# Swapping side chains on a minibinder for a LytR/AlgR response regulator

The starting design is a 63-residue minibinder with three helices, modelled against a LytR/AlgR family response regulator transcription factor from Spirosoma sp. KNUC1025, possibly just one domain of it.

Starting design: MKEKARRALKWLGGNTPEAMRLFLKYMRELMREYKDSGDPDPEDIEAMGDMIRLLEERLREAQ

Target: MVTPSQDDLPDHVPGYRLIHDAQRIVRLEGKGNYTLVYLLDHARPILVSYTLKRFEAHLPTYIRIHRSALINPAYVSQVSRATPRLMFVKLTTGESMPVSRHRMQVTSIRLNRKKPVRFFYHFSSLPTF

Computed backbone of the complex, before any changes:
Amino acid sequence: MVTPSQDDLPDHVPGYRLIHDAQRIVRLEGKGNYTLVYLLDHARPILVSYTLKRFEAHLPTYIRIHRSALINPAYVSQVSRATPRLMFVKLTTGESMPVSRHRMQVTSIRLNRKKPVRFFYHFSSLPTF
Amino acid sequence: MKEKARRALKWLGGNTPEAMRLFLKYMRELMREYKDSGDPDPEDIEAMGDMIRLLEERLREAQ
């Protein structure tokens, strides 16, 4: 069922209510005291007066891949280790995002638990320092 | 280093300029944070820089 006026979502929707509609959230982007919430099939994100840290606390299945990026693993289509020290995720939206170095191992483990469509790009012959 | 960056760009595929700008934004933020960390590896800095430079070239060509 489609809600009326999906294109008219308010600029400020309380974070609590967005958590109840979390299945439609693709990713969240931190902007200081605000968060941009990217919804499935919406061209424009919703700006919410809620920090990324607070969203992360209420969305425990989501993965913090960057200090300013929280992703919904349900929308991860591919994962790649471009180098031993660089990891990327590709979302079903076609967007690719790098994972910060500190978060690579946890991100890999958590995405394996969700059993996404997996694609690993390894440079196994490359040296590690 | 150039070969690693080239392979990563190939994996990104036919991303739109908007998607490339998003990736570039986060790559620049990652590199800055890594440079400011306690013990950055110069080879990692160089690899990130190569990738940023190649992405910037690709973005200019797509405009």
């Amino acid at each position: 069922m489609v809600t009326p006026s999906q294109d008219d979502l308010p600029d400020h929707v309380p974070g609590y209510r967005l958590i109840h509609d979390a299945q439609r959230i693709v990713r969240l982007e931190g902007k200081g005291n605000y968060t941009l919430v990217y919804l499935l099939d919406h061209a424009r994100p919703i700006l919410v007066s809620y920090t990324l840290k607070r969203f992360e606390a209420h969305l425990p299945t989501y993965i913090r891949i960057h200090r300013s990026a929280l992703i919904n693993p349900a929308y991860v289509s591919q994962v790649s280790r471009a180098t031993p020290r660089l990891m990327f995720v590709k979302l079903t939206t076609g967007e690719s995002m790098p994972v910060s170095r500190h978060r690579m191992q946890v991100t890999s483990i958590r995405l394996n638990r969700k059993k996404p469509v997996r694609f690993f790009y390894h440079f196994s012959s490359l040296p590690t320092f | 280093m150039k070969e690693k960056a080239r392979r990563a760009l190939k994996w990104l595929g036919g991303n739109t300029p908007e998607a490339m700008r998003l990736f570039l934004k986060y790559m620049r933020e990652l590199m800055r944070e890594y440079k400011d960390s306690g013990d950055p590896d110069p080879e990692d800095i160089e690899a990130m820089g190569d990738m940023i430079r190649l992405l910037e070239e690709r973005l200019r060509e797509a405009q």

Helix 1 lays W11 across target strand residues Q78 to S80 and F88 to K90. Helix 2 gathers F23, Y26, M27 and L30 around target P98. Helix 3 rests M48 on target L86 and pairs D44 with target R85 and R101. All structures and outcomes here come from prediction, not measurement, so real binding may differ.

## 1. E43D

Q: Binder E43, in helix 3, has no steady partner on the target. What follows from shortening it with E43D?

A: The swap is predicted to be neutral, and the starting design remains the incumbent, the best so far. Keeping the charge may explain this, although the variant's placement is uncertain.

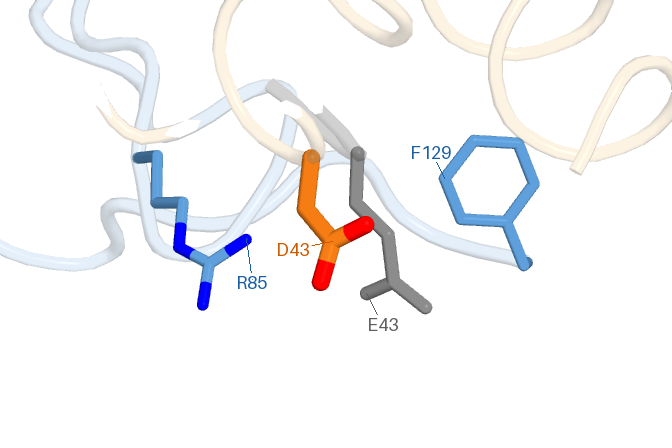
E43D near target R85 and F129, with the old side chain gray, the new one orange and target residues blue. In every panel, a dashed line is a polar contact in that particular model; some don't hold up in repeat predictions, and the text doesn't count them.

## 2. L12M/D41E

Q: In helix 1, L12 grazes target K90 and S96, while the binder's loop residue D41 forms a salt bridge with target R85. How does L12M/D41E fare?

A: It is computed to be favorable and becomes the incumbent. M12 lies against target F88 and S96, with backbone hydrogen bonds to K90 and S96. E41 holds no steady contact, and binder W11 loses target Q78, S80 and F88. Methionine's longer, flexible chain plausibly helps, but neither swap is tested alone.

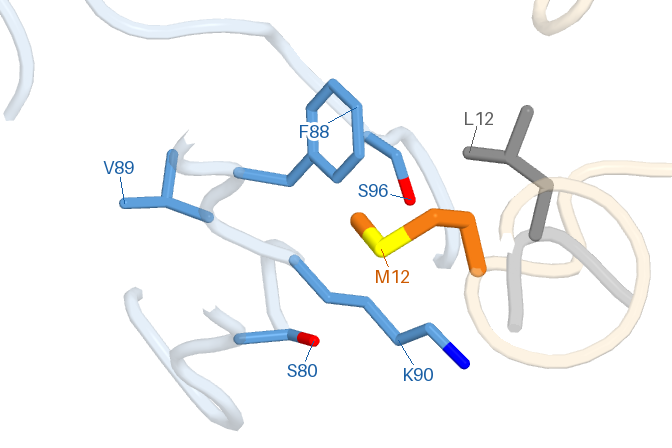
L12M among target S80, F88, V89, K90 and S96.

## 3. G13S

Q: G13, in helix 1, only brushes target K90. Does adding a small polar side chain with G13S matter?

A: The prediction is neutral, so the incumbent stays. S13 skims target G94. Binder W11 gains a backbone hydrogen bond to target K90 as M12 loses its own, suggesting that contacts are mostly traded.

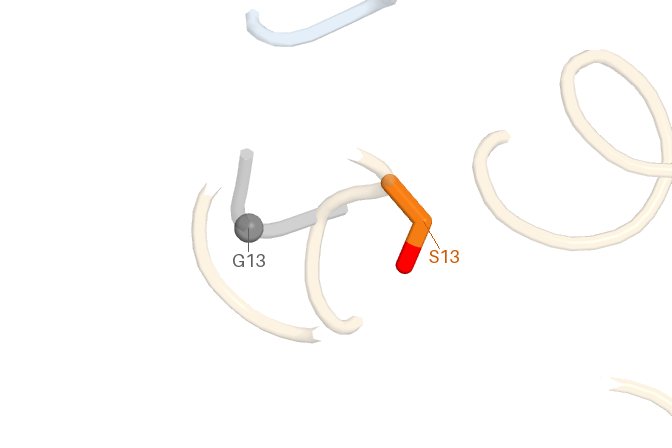
G13S, with the old binder laid onto the new pose and no target residue close enough to draw.

## 4. E29R

Q: The binder's E29, in helix 2, leans on target H66. What does reversing its charge with E29R do?

A: This design is predicted to be strongly deleterious and is dropped. It has no reliable placement, so contacts cannot explain the loss. Repulsion from nearby target K31 is one possibility.

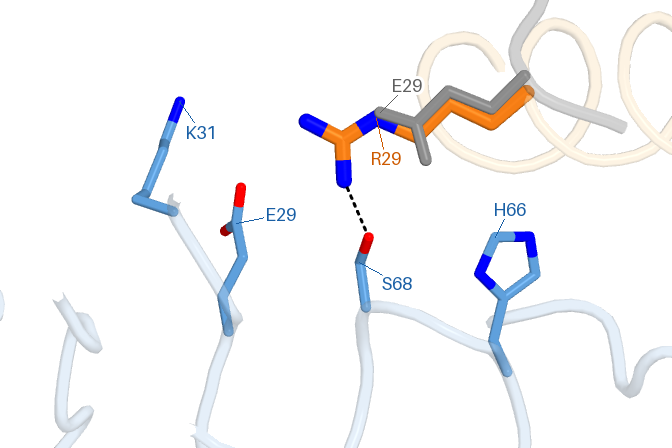
Binder E29R beside target E29, K31, H66 and S68.

## 5. L30I/E33Y/E43F

Q: In the incumbent, L30 sits on target P98 and S100, while E33 and E43 form salt bridges with target R67 and R85, respectively. What comes of L30I/E33Y/E43F?

A: The trio is computed to be highly unfavorable, leaving the incumbent in place. No dependable pose emerges. Aromatic rings cannot reproduce the salt bridges, and isoleucine's branch near the backbone may fit poorly, but the blame cannot be divided.

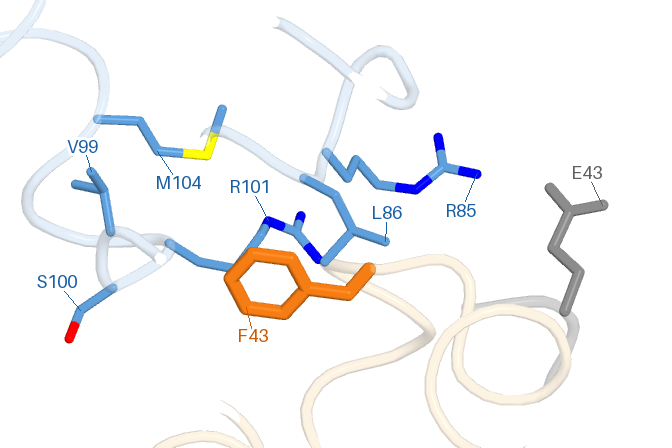
E43F laid onto the earlier pose, near target R85, L86 and R101.

## 6. L30Q

Q: L30Q alone puts a polar amide where the helix 2 leucine meets target P98 and S100. What is the effect?

A: It is predicted to be deleterious, so leucine stays. The pose is uncertain, but a proline ring offers a nonpolar surface that probably suits a hydrophobic partner better.

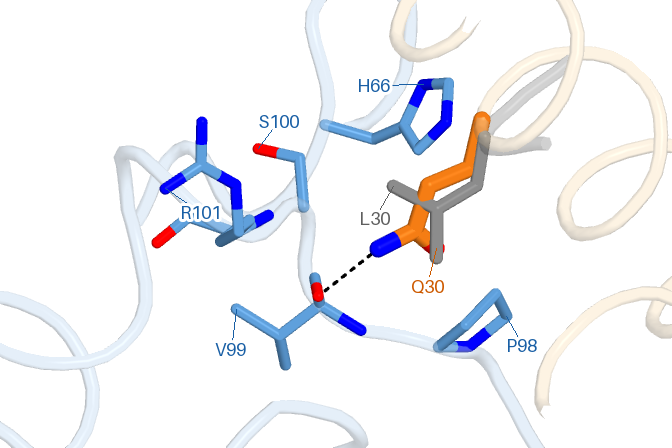
L30Q with target H66, P98 and S100.

## 7. M48L

Q: M48, in helix 3, rests against target L86. How does the shorter, branched side chain of M48L compare?

A: The swap is predicted to be strongly beneficial and gives a new incumbent. L48 itself hardly reaches L86. Elsewhere, binder A8 gains target F120, and W11 gains target R118 and a backbone hydrogen bond to K90, while some other contacts lapse. Local packing does not explain the gain; perhaps leucine lets the helices settle differently.

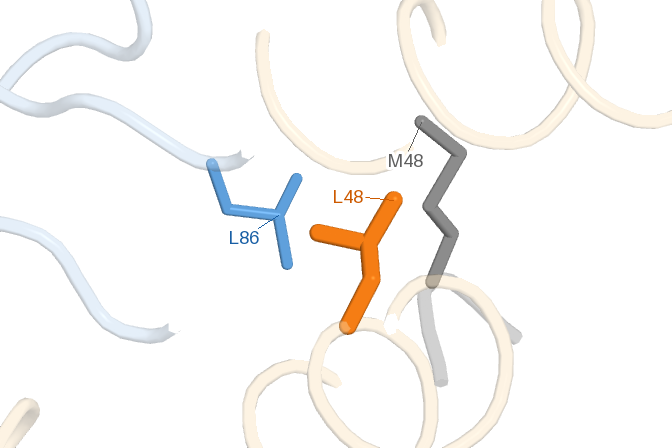
M48L beside target L86.

## 8. L22F

Q: L22, in helix 2, contacts target R27, E95 and M97. What happens when L22F places a ring there?

A: The result is computed to be very unfavorable, and the incumbent stands. F22 keeps target R27 and M97 but exchanges E95 for target E29, while binder W11 loses target R118. The larger ring may sit awkwardly among its present neighbors.

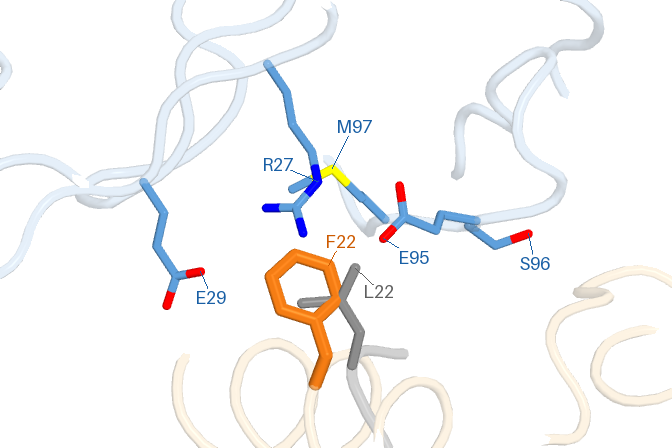
L22F with target R27, E29, E95 and M97.

## 9. G13V/K25G/Y26H

Q: Binder G13 grazes target K90 and S96. K25 pairs with target E29, close to the like charge of K31. Y26 covers target H66, A69, M97 and P98 and hydrogen-bonds to the S68 backbone. Where does G13V/K25G/Y26H lead?

A: It is predicted to be markedly deleterious and is set aside. V13 makes only glancing contact, G25 loses the salt bridge, and H26 gives up target A69 and S68. The missing polar links may matter, as may glycine's tendency to loosen a helix.

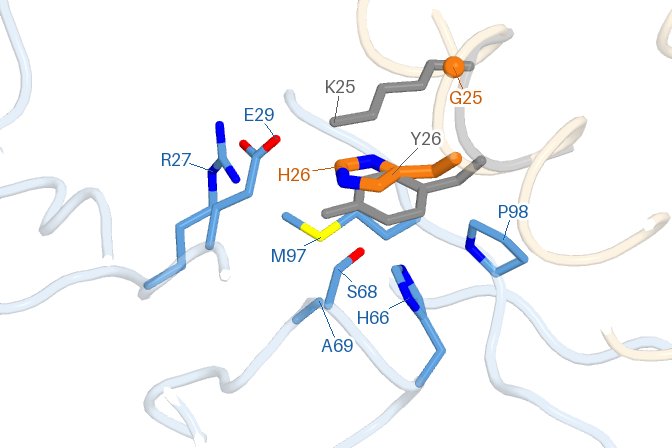
Y26H and K25G facing target E29, H66, S68, A69, M97 and P98.

## 10. F23Y/E33A/A47G

Q: Binder F23 nestles against target F88, S96, M97 and P98. E33 now only brushes target H66 and S100, and A47 skims target T83 and L86. What does F23Y/E33A/A47G bring?

A: Computed to be strongly unfavorable, it is not kept. The binder adopts a different pose, with Y23 on target F120 and A33 and G47 making faint contact. The added hydroxyl may be unwelcome in the largely nonpolar original site, although the other swaps could contribute.

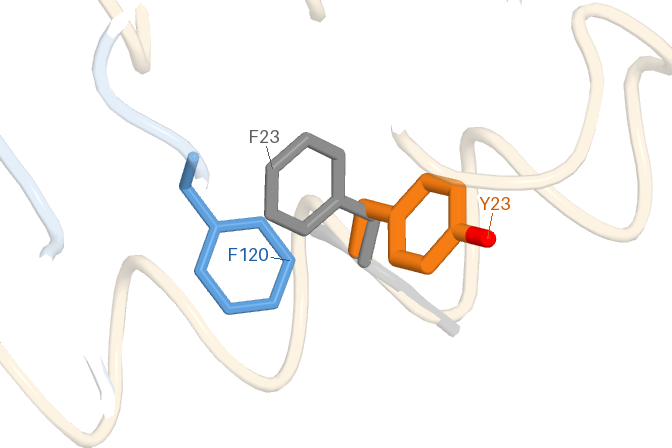
F23Y near target F120, with the old binder laid onto the new pose.

## 11. D44Q/L48F

Q: In helix 3, D44 hydrogen-bonds to target T83, lies against R85 and L86, and forms a salt bridge with R85. L48 just reaches target L86. How does D44Q/L48F perform?

A: The pair is predicted to be highly deleterious, so the incumbent holds. The variant cannot be placed with confidence. Lost charge at 44 and extra bulk at 48 are both plausible causes.

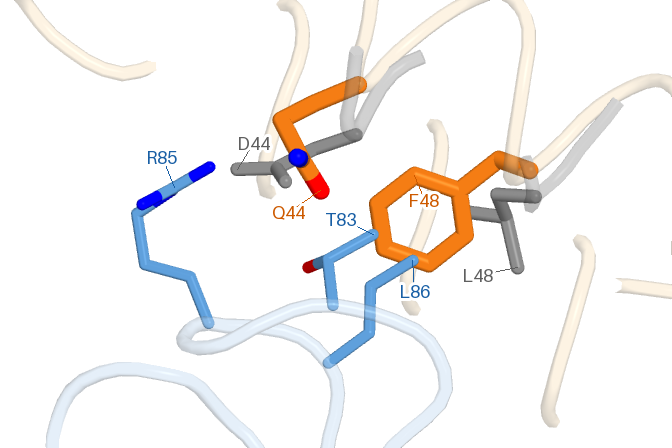
D44Q and L48F laid onto the earlier pose, with target T83, R85 and L86.

## 12. W11E/L22F/Y26R

Q: Binder W11 lies on target R118 and F120, with a backbone hydrogen bond to K90. L22 meets target R27, E95 and M97, and Y26 engages target H66, S68, A69, M97 and P98. What results from W11E/L22F/Y26R?

A: This design is computed to be favorable and takes over as incumbent. The pose shifts. E11 contacts target Q78, hydrogen-bonds to S80 and keeps the K90 bond. F22 retains leucine's partners. R26 lies along target M97 and P98 and forms a salt bridge with target E29, despite nearby R27. Since L22F alone is deleterious, its companions probably accommodate the ring or outweigh its cost.

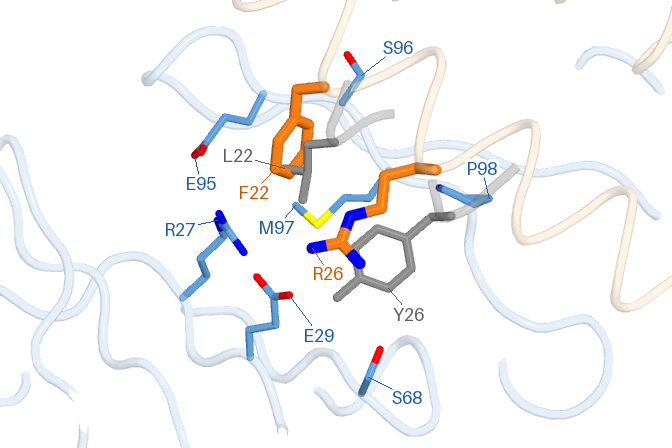
Y26R and L22F with target R27, E29, E95, M97 and P98.

## 13. E11Y/D44S

Q: Binder E11 touches target Q78 and bonds to S80 and K90, while D44 bonds to target T83 and pairs with R85. What is expected of E11Y/D44S?

A: It is predicted to be deleterious, and both acids stay. Y11 keeps target Q78 and K90 but loses S80. S44 preserves the hydrogen bond to target T83 without the salt bridge. Either lost polar link could account for the decline.

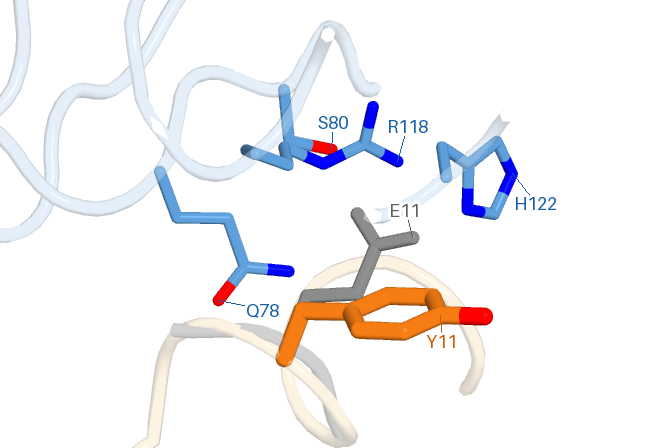
E11Y near target Q78, S80, R118 and H122.

## 14. R26W/E33T

Q: On helix 2, R26 pairs with target E29 and rests on M97 and P98, and E33 hydrogen-bonds to target H66. How does R26W/E33T turn out?

A: The combination is computed to be very unfavorable and is discarded. Its pose is unresolved. Tryptophan cannot form the salt bridge and threonine may be too short to reach target H66, either of which could hurt.

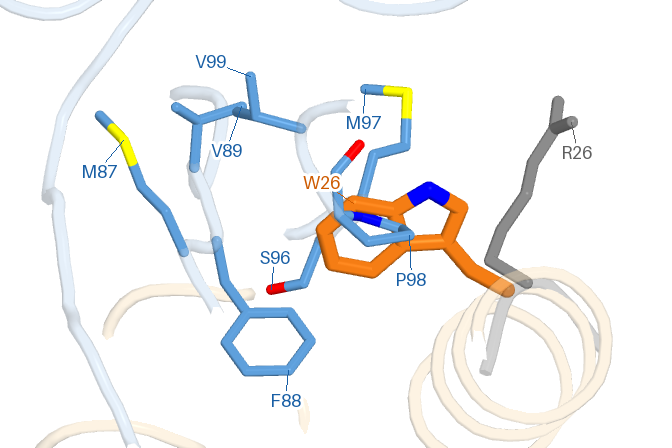
R26W laid onto the earlier pose, near target F88, S96, M97 and P98.

## 15. K4F/E11T

Q: On helix 1, K4 grazes target A82, and E11 engages target Q78, S80 and K90. What does K4F/E11T change?

A: The incumbent remains, as the pair is predicted to be strongly deleterious. In a shifted pose, F4 meets target F120, Y121 and H122, while T11 touches target Q78 and F120 but loses S80. The new aromatic contacts apparently fail to offset the shift or the missing hydrogen bond.

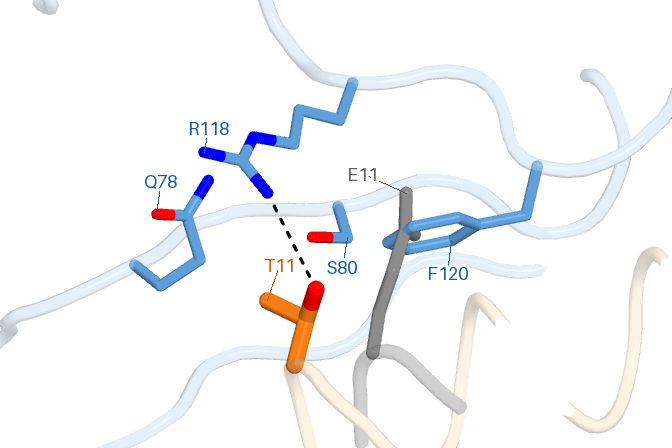
E11T with target Q78, S80, R118 and F120.

## 16. A8V/L30F

Q: A8, in helix 1, sits on target A82, and L30, in helix 2, on target P98. What follows from enlarging both with A8V/L30F?

A: The design is predicted to be beneficial and becomes the incumbent. Both positions keep their partners, while V8 adds target F88 and F30 adds target L86. Binder R7 and D39 gain hydrogen bonds involving backbone atoms, to target R81 and R101, respectively. Fuller coverage of the hydrophobic surface is a likely reason, though neither swap is isolated.

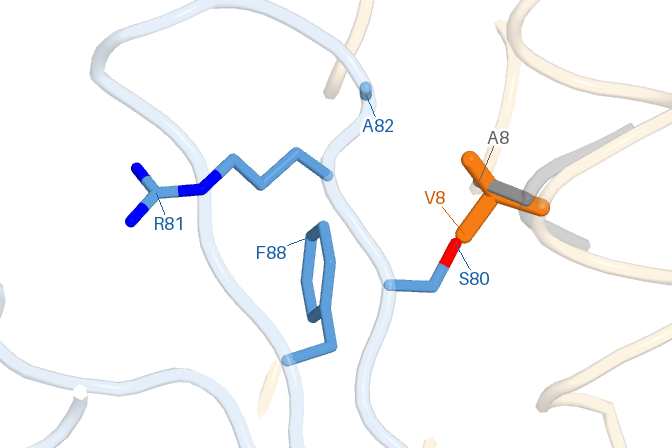
A8V beside target S80, R81, A82 and F88.

## The final design and what the target wants

The overall best is design 16: MKEKARRVLKEMGGNTPEAMRFFLKRMREFMREYKDSGDPEPEDIEALGDMIRLLEERLREAQ

It carries A8V/W11E/L12M/L22F/Y26R/L30F/D41E/M48L and is computed to be far more favorable than the start, with a confidently predicted interface.

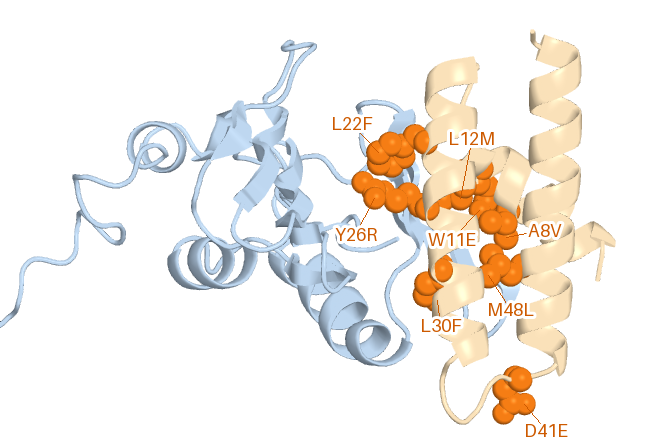
The final complex, with the target pale blue, the binder pale orange and side chains that differ from the start as orange spheres.

The predictions favor a hydrophobic center. Binder V8, M12, F23, M27, L48 and M51 converge on target F88, and F30 covers target L86 and P98. Leucine at 48 is the only gain traced to a single swap. Phenylalanine at 22 is supported only alongside E11 and R26.

Around that center, they favor matched polar partners: glutamate at 11 for target S80, arginine at 26 for target E29, glutamate at 33 for target H66 and R67, and acids at 43 and 44 for target R85. These preferences rest largely on combined swaps.

The clearest things to avoid in the binder are arginine at 29 and a polar amide at 30. Less certainly, the predictions also disfavor a hydroxyl on the ring at 23, a bulky ring at 48, new glycines within helices, and trading the charged side chains at the rim for aromatic ones.